Reading a nanobody interface, one replacement at a time

The site in this handout poses a mixed chemical problem. One part is greasy, built from leucines, valines and prolines, and rewards nonpolar side chains that fill space. Around it lie lysines, an arginine, a glutamine and exposed strand backbone, which call for charge or hydrogen bonds. A binder has to satisfy both without crowding itself.

The target is a CarD-like/TRCF RNAP-interacting domain-containing protein from a Chloroflexota bacterium, and the binder is a nanobody. All structures and outcomes below are computed by a structure prediction model; no experiment has checked them.

Target sequence: MQFKIGEQVVHPVFGVGTVKTYTEQQFAGDQARYYYEVATSGPTVWVPINAQGSTVLRRISSKATLDECRSVLTSKPLTLDKNRQMRQLELATRLKDGSLTARCEIVRDLTAESRRKPLGANDGLLLKKVTKVLSEEWAAAEGVTTTRAVHEIEDLLQAGRRDVEKNGARTAGWSA

Starting nanobody: EVQLVESGGGLVQAGGSLRLSCVASGITFSLHPSAWYRQPPGNERDWVATIFAGEGFYADSVKGRFTVSRDNAKNTLYLQMNSLEPEDTATYYCWDYLTDIWGQGTLVTVSS

Backbone model:
């Protein structure tokens, strides 16, 4: 199988976890399936292996992927759709992707929105949830504490904000 | 408007089974994680099971006994609960990850 006991993995919903067990389980009336038991910072999660031998778990992203994420976090945020249903679809698509890069896009775009106006309660809670799992994976991939990962991400978002403000001022047609 | 409506709760003897349903409107369950939580009397709300990308994930306390599933055509989330124990007595809530919206809940009582 793909992951070893003791290996750190990323769950699409619960973030970074450690594989504790790999075992066969049978639910009533179903064929036996193999599961990973994954201990996360939240719950312990039992994750099945599908018929193709795959799972929703993935490996911790590489340092090269972190470099791509630094570019994403410093880049110009995309404006989220004002239509609630379209915005939810956009965000859901990035959540389904589940990559570290997609999580960075969510954090970048919602953070930028929060600076323009207060986020609605749902978007604020989403930003909090995604920032937590992003920071955990960043910390694991970079080999730093979660506290340091949070500060690095915040610094990148601030650097990106300053770049957008400089370019906006230049393109807004100053007249002095 | 997003709405989640749970049904299927009731009184059942230990060892019995129930199937809960949650019908969603205003969102499409298949695009993002959907979950069941439960709140035992006098306690906090606990995570039970999540479905995402066609796969169910379970808390340790319910593994092997509960199965989460989804019917995308009906936009409905299900929780099949087998081998019920008195400790499973709780109000069961449907929850949407993206919108952080909860249903009203459906009460499950398991008698010894």
């Amino acid at each position: 199988m793909q992951f070893k006991i003791g290996e750190q993995v990323v769950h699409p919903v619960f973030g970074v976890g450690t594989v504790k067990t790999y075992t066969e389980q049978q639910f009533a009336g179903d064929q036996a399936r193999y599961y990973y038991e994954v201990a996360t910072s939240g719950p312990t999660v039992w994750v099945p292996i599908n018929a193709q031998g795959s799972t929703v778990l993935r490996r911790i992203s590489s340092k090269a992927t972190l470099d791509e994420c630094r570019s994403v976090l410093t880049s110009k945020p995309l404006t989220l759709d004002k239509n609630r249903q379209m915005r939810q679809l956009e965000l859901a698509t990035r959540l389904k992707d589940g990559s570290l890069t997609a999580r960075c896009e969510i954090v970048r775009d919602l953070t930028a929105e929060s600076r323009r106006k207060p986020l609605g309660a749902n978007d604020g809670l989403l930003l909090k949830k995604v920032t937590k799992v992003l920071s955990e994976e960043w910390a694991a991939a970079e080999g730093v504490t979660t506290t340091r990962a949070v500060h690095e991400i915040e610094d990148l978002l601030q650097a990106g904000r300053r770049d957008v403000e400089k370019n906006g001022a230049r393109t807004a047609g100053w007249s002095a | 408007e997003v709405q989640l409506v749970e049904s299927g709760g009731g009184l059942v003897q230990a060892g019995g089974s129930l199937r809960l349903s949650c019908v969603a409107s205003g969102i499409t369950f298949s695009l993002h994680p959907s979950a069941w939580y439960r709140q035992p009397p006098g306690n906090e709300r606990d995570w039970v099971a999540t479905i995402f990308a066609g796969e169910g994930f379970y808390a340790d306390s319910v593994k092997g006994r509960f199965t989460v599933s989804r019917d995308n055509a009906k936009n409905t989330l299900y929780l099949q609960m087998n081998s019920l124990e008195p400790e499973d007595t709780a109000t069961y809530y449907c929850w949407d990850y993206l919108t952080d919206i909860w249903g009203q809940g459906t009460l499950v009582t398991v008698s010894s």

Residues are numbered sequentially along each chain. In the starting model, the binder's Y97 and L98 (CDR3) lie on the target's helices, while its F52, F57 and Y58 (CDR2) reach the loops and strands. Each round makes one replacement in the running best, which at first is the starting nanobody.

Q: G56 sits in CDR2, where it only grazes the target's W46 and P48. What does G56Q do?

A: It underperforms in silico by a wide margin, and the running best stays. The model finds no placement it trusts, so there are no new contacts to read. Possibly the long polar side chain is too bulky where glycine has none.

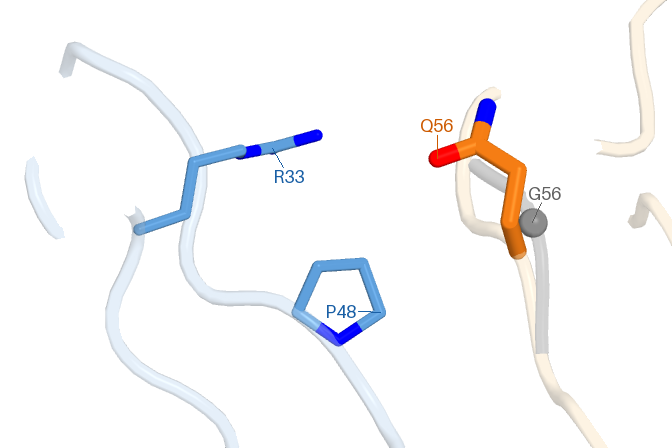
G56Q laid onto the earlier design's pose, near the target's R33 and P48; the old side chain is gray, the new one orange and the target blue. The close-ups each come from a single predicted structure, whose polar contacts are dashed; the text counts only contacts that most of the models share.

Q: Next door in CDR2, F57 packs against the target's H11, V45, V47, P48 and V56. What follows from F57L?

A: The modelled interface deteriorates badly, with no dependable pose, and F57 is kept. Leucine is still nonpolar but lacks the aromatic ring, so lost ring contact is one possible reason.

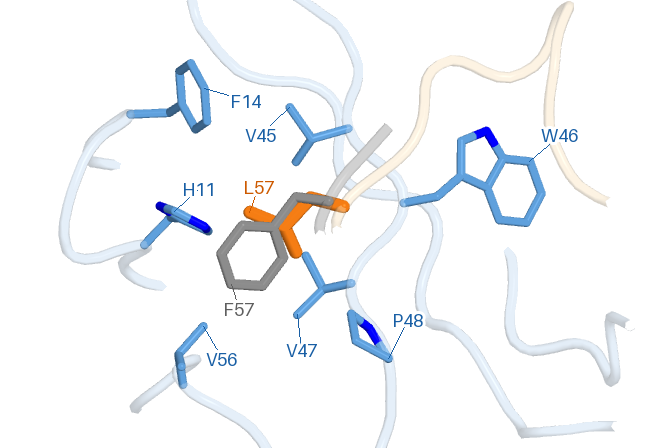
F57L beside the target's H11, F14, V45, W46, V47, P48 and V56.

Q: I27, in CDR1, makes only light contact with the target's Q88. How does I27F fare?

A: It is superior by the score and becomes the running best. F27 still only skims Q88, so the visible gains lie elsewhere: the binder's L31 reaches A92, Y97 adds L126, and D100 forms a salt bridge with K129, while F57 lets go of V45. The larger aromatic side chain may help indirectly, by steadying the loop.

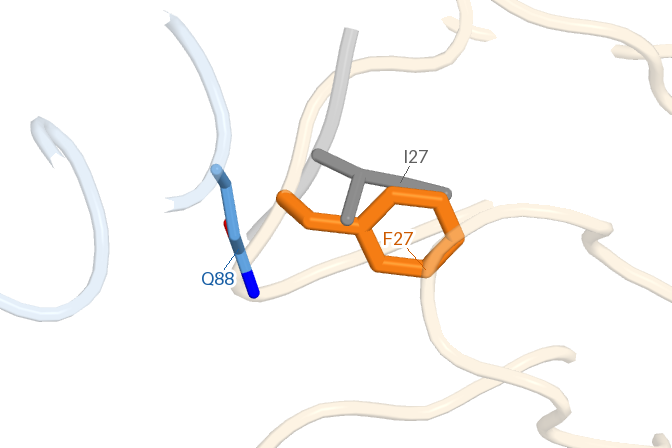
I27F beside the target's Q88.

Q: P33, in CDR1, rests on the target's V13. What happens with P33R?

A: This version is far inferior by the score, and the model offers no convincing pose. The running best is unchanged. A long, charged arginine is probably a poor partner for a nonpolar valine.

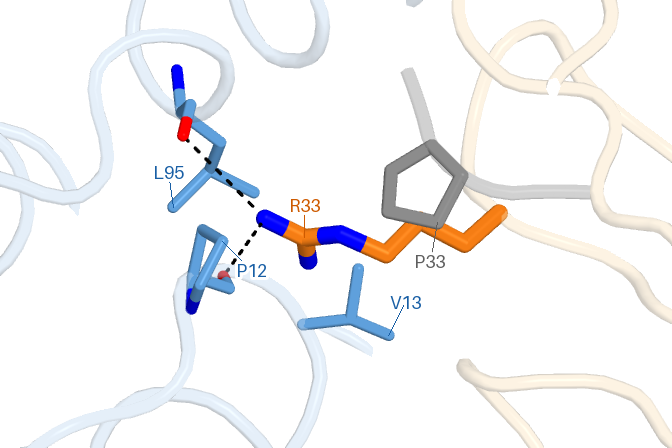
P33R beside the target's P12, V13 and L95.

Q: S34, also in CDR1, has no steady contact with the target. Does S34T matter?

A: It does: S34T outperforms the running best in silico and replaces it. T34 has no steady contact either. Elsewhere L98 gains L126 and H32 loses A92, an exchange that does not clearly explain the improvement.

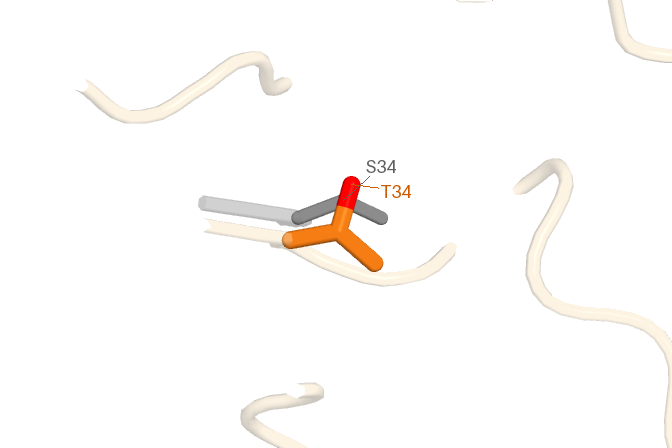
S34T, with no target residue close enough to be drawn.

Q: The binder's F27, brought in by an earlier round, still only brushes the target's Q88. What does F27H change?

A: The score stays level, so F27 remains. H27 now hydrogen-bonds to Q88, and L31 packs against K96. The new polar contact may be offset by the loss of a larger, greasier ring.

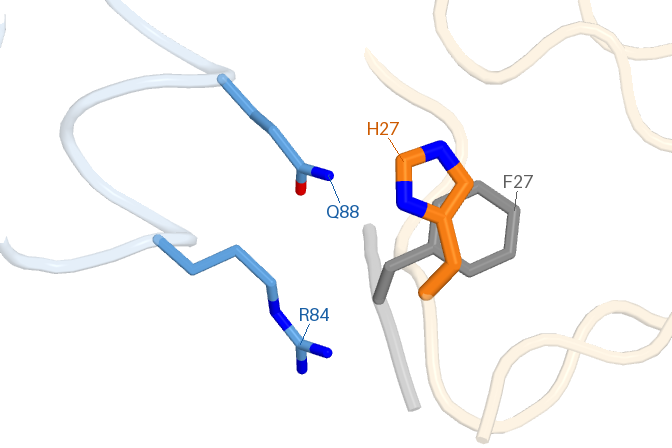
F27H beside the target's R84 and Q88.

Q: Y58, in CDR2, packs against the target's F27 and pairs backbone to backbone with W46. How does Y58W compare?

A: It is inferior by the score, and Y58 stays. W58 keeps both interactions and adds Y35, while H32 regains A92 and N82 loses A28. On contacts alone this looks like a fair trade, so they do not account for the drop.

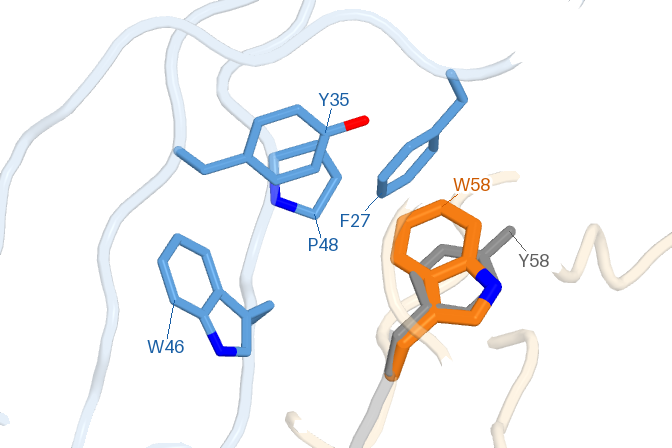
Y58W beside the target's F27, Y35, W46 and P48.

Q: In CDR3, Y97 packs against the target's V13, L95, L126 and K129, and its backbone hydrogen-bonds to K129. What does Y97W do?

A: The modelled interface deteriorates sharply, and the running best holds. The tryptophan side chain hydrogen-bonds to the backbone of V13 and keeps its other partners, but the whole pose shifts. E55 loses P48, N82 loses A28 and L98 loses Q88. The bigger ring system may simply not fit without pushing the binder aside.

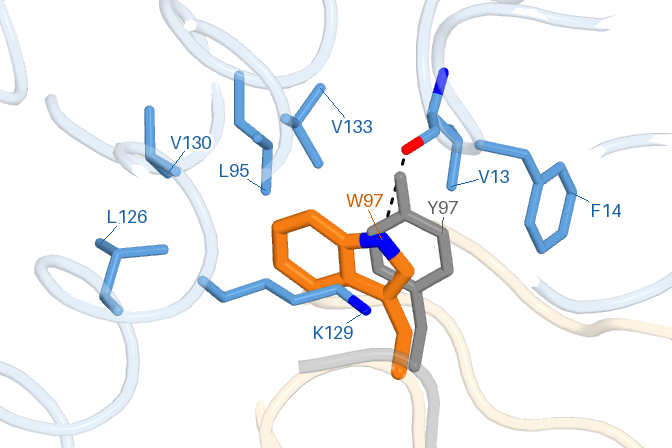
Y97W, with the old binder laid onto the new pose, beside the target's V13, F14, L95, L126, K129, V130 and V133.

Q: F52, in CDR2, packs against the target's P12, V13, L95 and K96. Can isoleucine stand in, as F52I?

A: Not by this prediction: F52I underperforms by a wide margin and yields no reliable pose, so F52 stays. Isoleucine is nonpolar too, but smaller and without a ring, and it probably covers less of this patch.

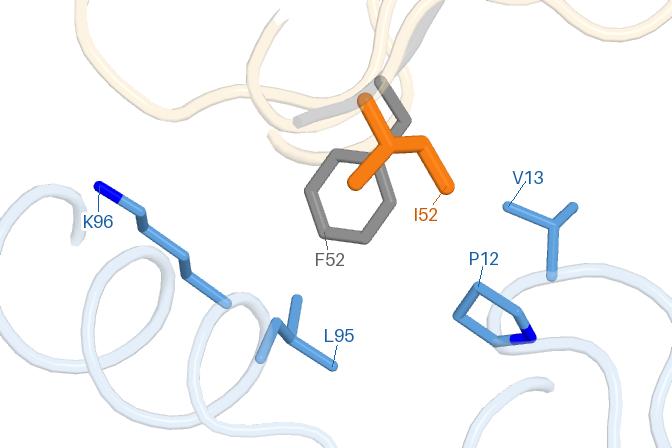
F52I beside the target's P12, V13, L95 and K96.

Q: L31, in CDR1, packs against the target's L89. What does L31Y bring?

A: A lower score, and the replacement is not carried forward. Y31 packs on K96 instead, while K63 loses F27 and L98 loses both L91 and L95. Tyrosine is bulkier and more polar than leucine, which may disturb the greasy contacts nearby.

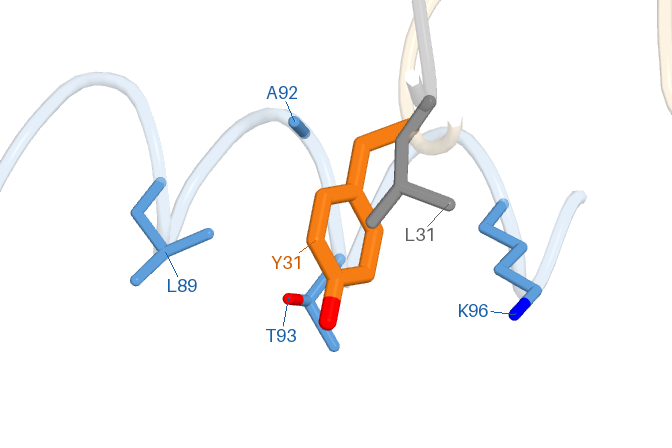
L31Y beside the target's L89, A92, T93 and K96.

Q: F57 returns, now in a background that carries F27 and T34. It still packs against the target's H11, V45, V47, P48 and V56. What does F57S do?

A: F57S is superior by the score and becomes the running best, although it gives up all that packing for one hydrogen bond to H11. Around it, L31 reaches K96, H32 reaches L95 and E55 hydrogen-bonds to N50, while E55 loses P48, N82 loses A28 and L98 loses L126. A small polar side chain may suit the histidine, but the contacts do not show why serine succeeds where leucine fails, and the two were tried in different backgrounds.

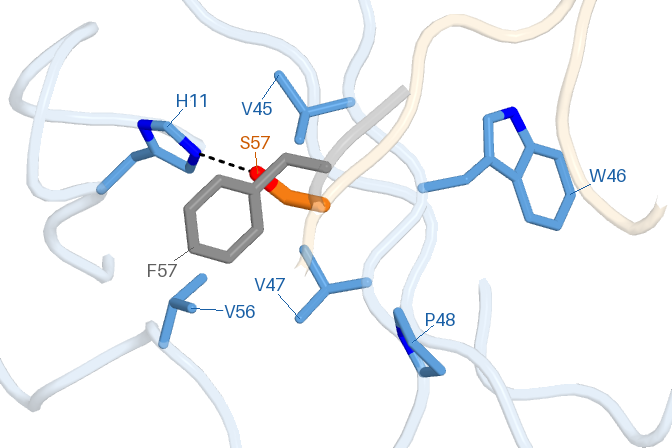
F57S beside the target's H11, V45, W46, V47, P48 and V56.

Q: G56 now skims the target's V47, P48 and V56. What does a greasy side chain do here, as G56L?

A: It is far inferior by the score, and glycine stays. The binder settles into a different pose, in which L56 has no steady contact with the target. Leucine's bulk is a plausible cause, since glycine has no side chain to place.

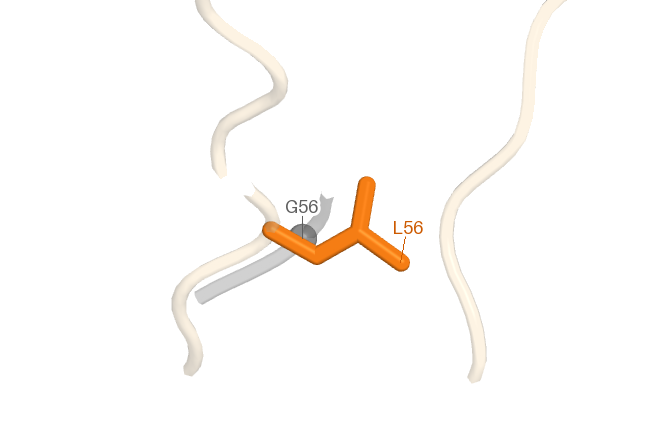
G56L, with the old binder laid onto the new pose and no target residue close enough to be drawn.

Q: G56Q also comes round again, this time beside S57. Is the result the same as before?

A: No, it now draws level with the running best, which is kept. Q56 touches V47, P48 and V56 as lightly as glycine does, and E55 gains a hydrogen bond to S54. The smaller S57 may leave more room, though F27 and T34 are also new since the first attempt.

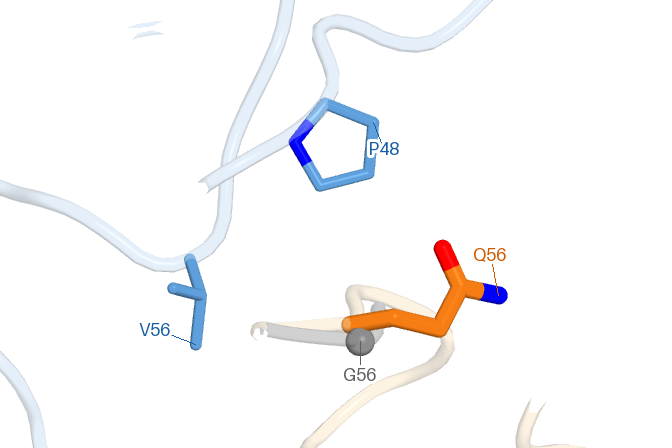
G56Q beside the target's P48 and V56.

Q: L31 now packs against the target's K96. What does L31R do?

A: The score barely moves, and L31 remains. R31 makes many more contacts: it packs on L89, A92 and K96, hydrogen-bonds to T93 and pairs backbone to backbone with K96. Placing a positive charge near a lysine may cancel what those contacts add.

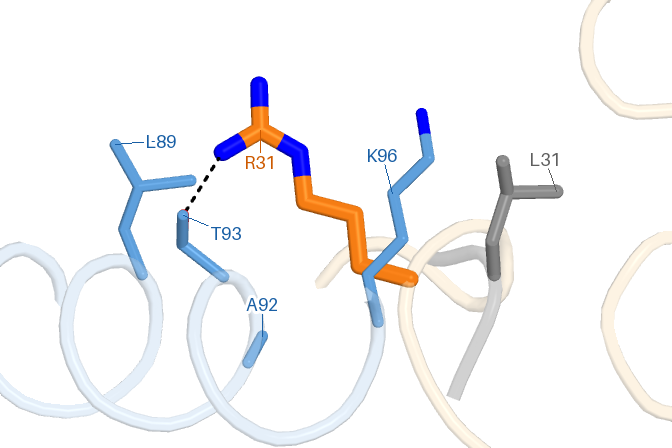
L31R beside the target's L89, A92, T93 and K96.

Q: Y58 keeps its backbone pairing with the target's W46 and packs on P48. What becomes of this with Y58L?

A: The modelled interface deteriorates severely, and Y58 is retained. The pose changes and L58 has no steady contact with the target. Leucine lacks tyrosine's ring and hydroxyl, and their loss may loosen this edge.

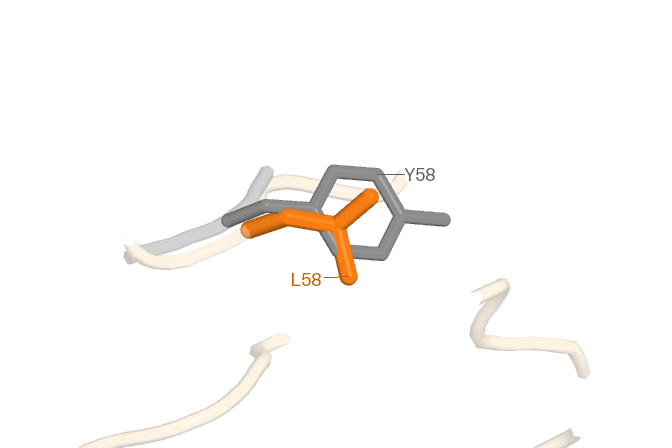
Y58L, with the old binder laid onto the new pose and no target residue close enough to be drawn.

The overall best is therefore the starting nanobody with I27F + S34T + F57S. It outperforms the start by a wide margin in silico, and its predicted interface is a confident one.

Final nanobody: EVQLVESGGGLVQAGGSLRLSCVASGFTFSLHPTAWYRQPPGNERDWVATIFAGEGSYADSVKGRFTVSRDNAKNTLYLQMNSLEPEDTATYYCWDYLTDIWGQGTLVTVSS

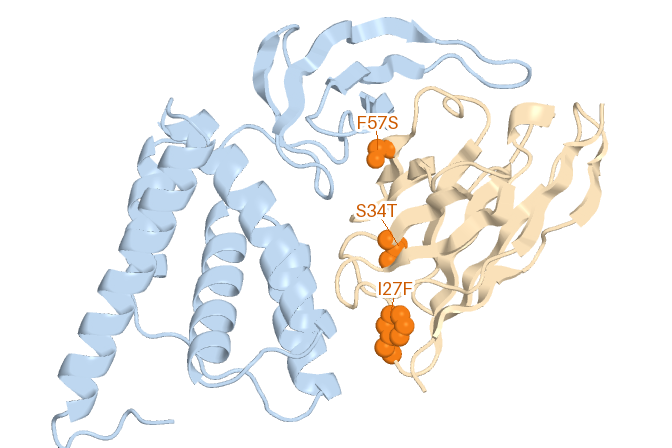
The whole final complex, with the target pale blue, the binder pale orange and the side chains that differ from the start as orange spheres.

What does this target want from a binder? The predictions favor aromatic side chains at three contact positions: F52 over P12, L95 and K96; Y58 beside P48 and W46; and Y97 among V13, L95, L126 and K129. Size matters as well as the ring, since tryptophan scores lower at both 58 and 97. P33 suits V13, where arginine fails. L98 covers the greasy helix around L91 and L95, and D100 answers K129 with opposite charge, though neither was varied.

Other positions need more caution. At 27, phenylalanine outscores isoleucine and histidine matches it. At 34, threonine is favored over serine for reasons the contacts do not reveal. At 31, leucine and arginine score alike, and tyrosine scores lower. Position 57 favors serine over phenylalanine in the improved background, while leucine was tried only in the original one. At 56, glycine is the safe choice: leucine fails, and glutamine is tolerated only in the later background. The predictions advise against bulk at 56, charge at 33, and trading the rings at 52 and 58 for aliphatic side chains. They also show that a longer list of contacts does not guarantee a better score.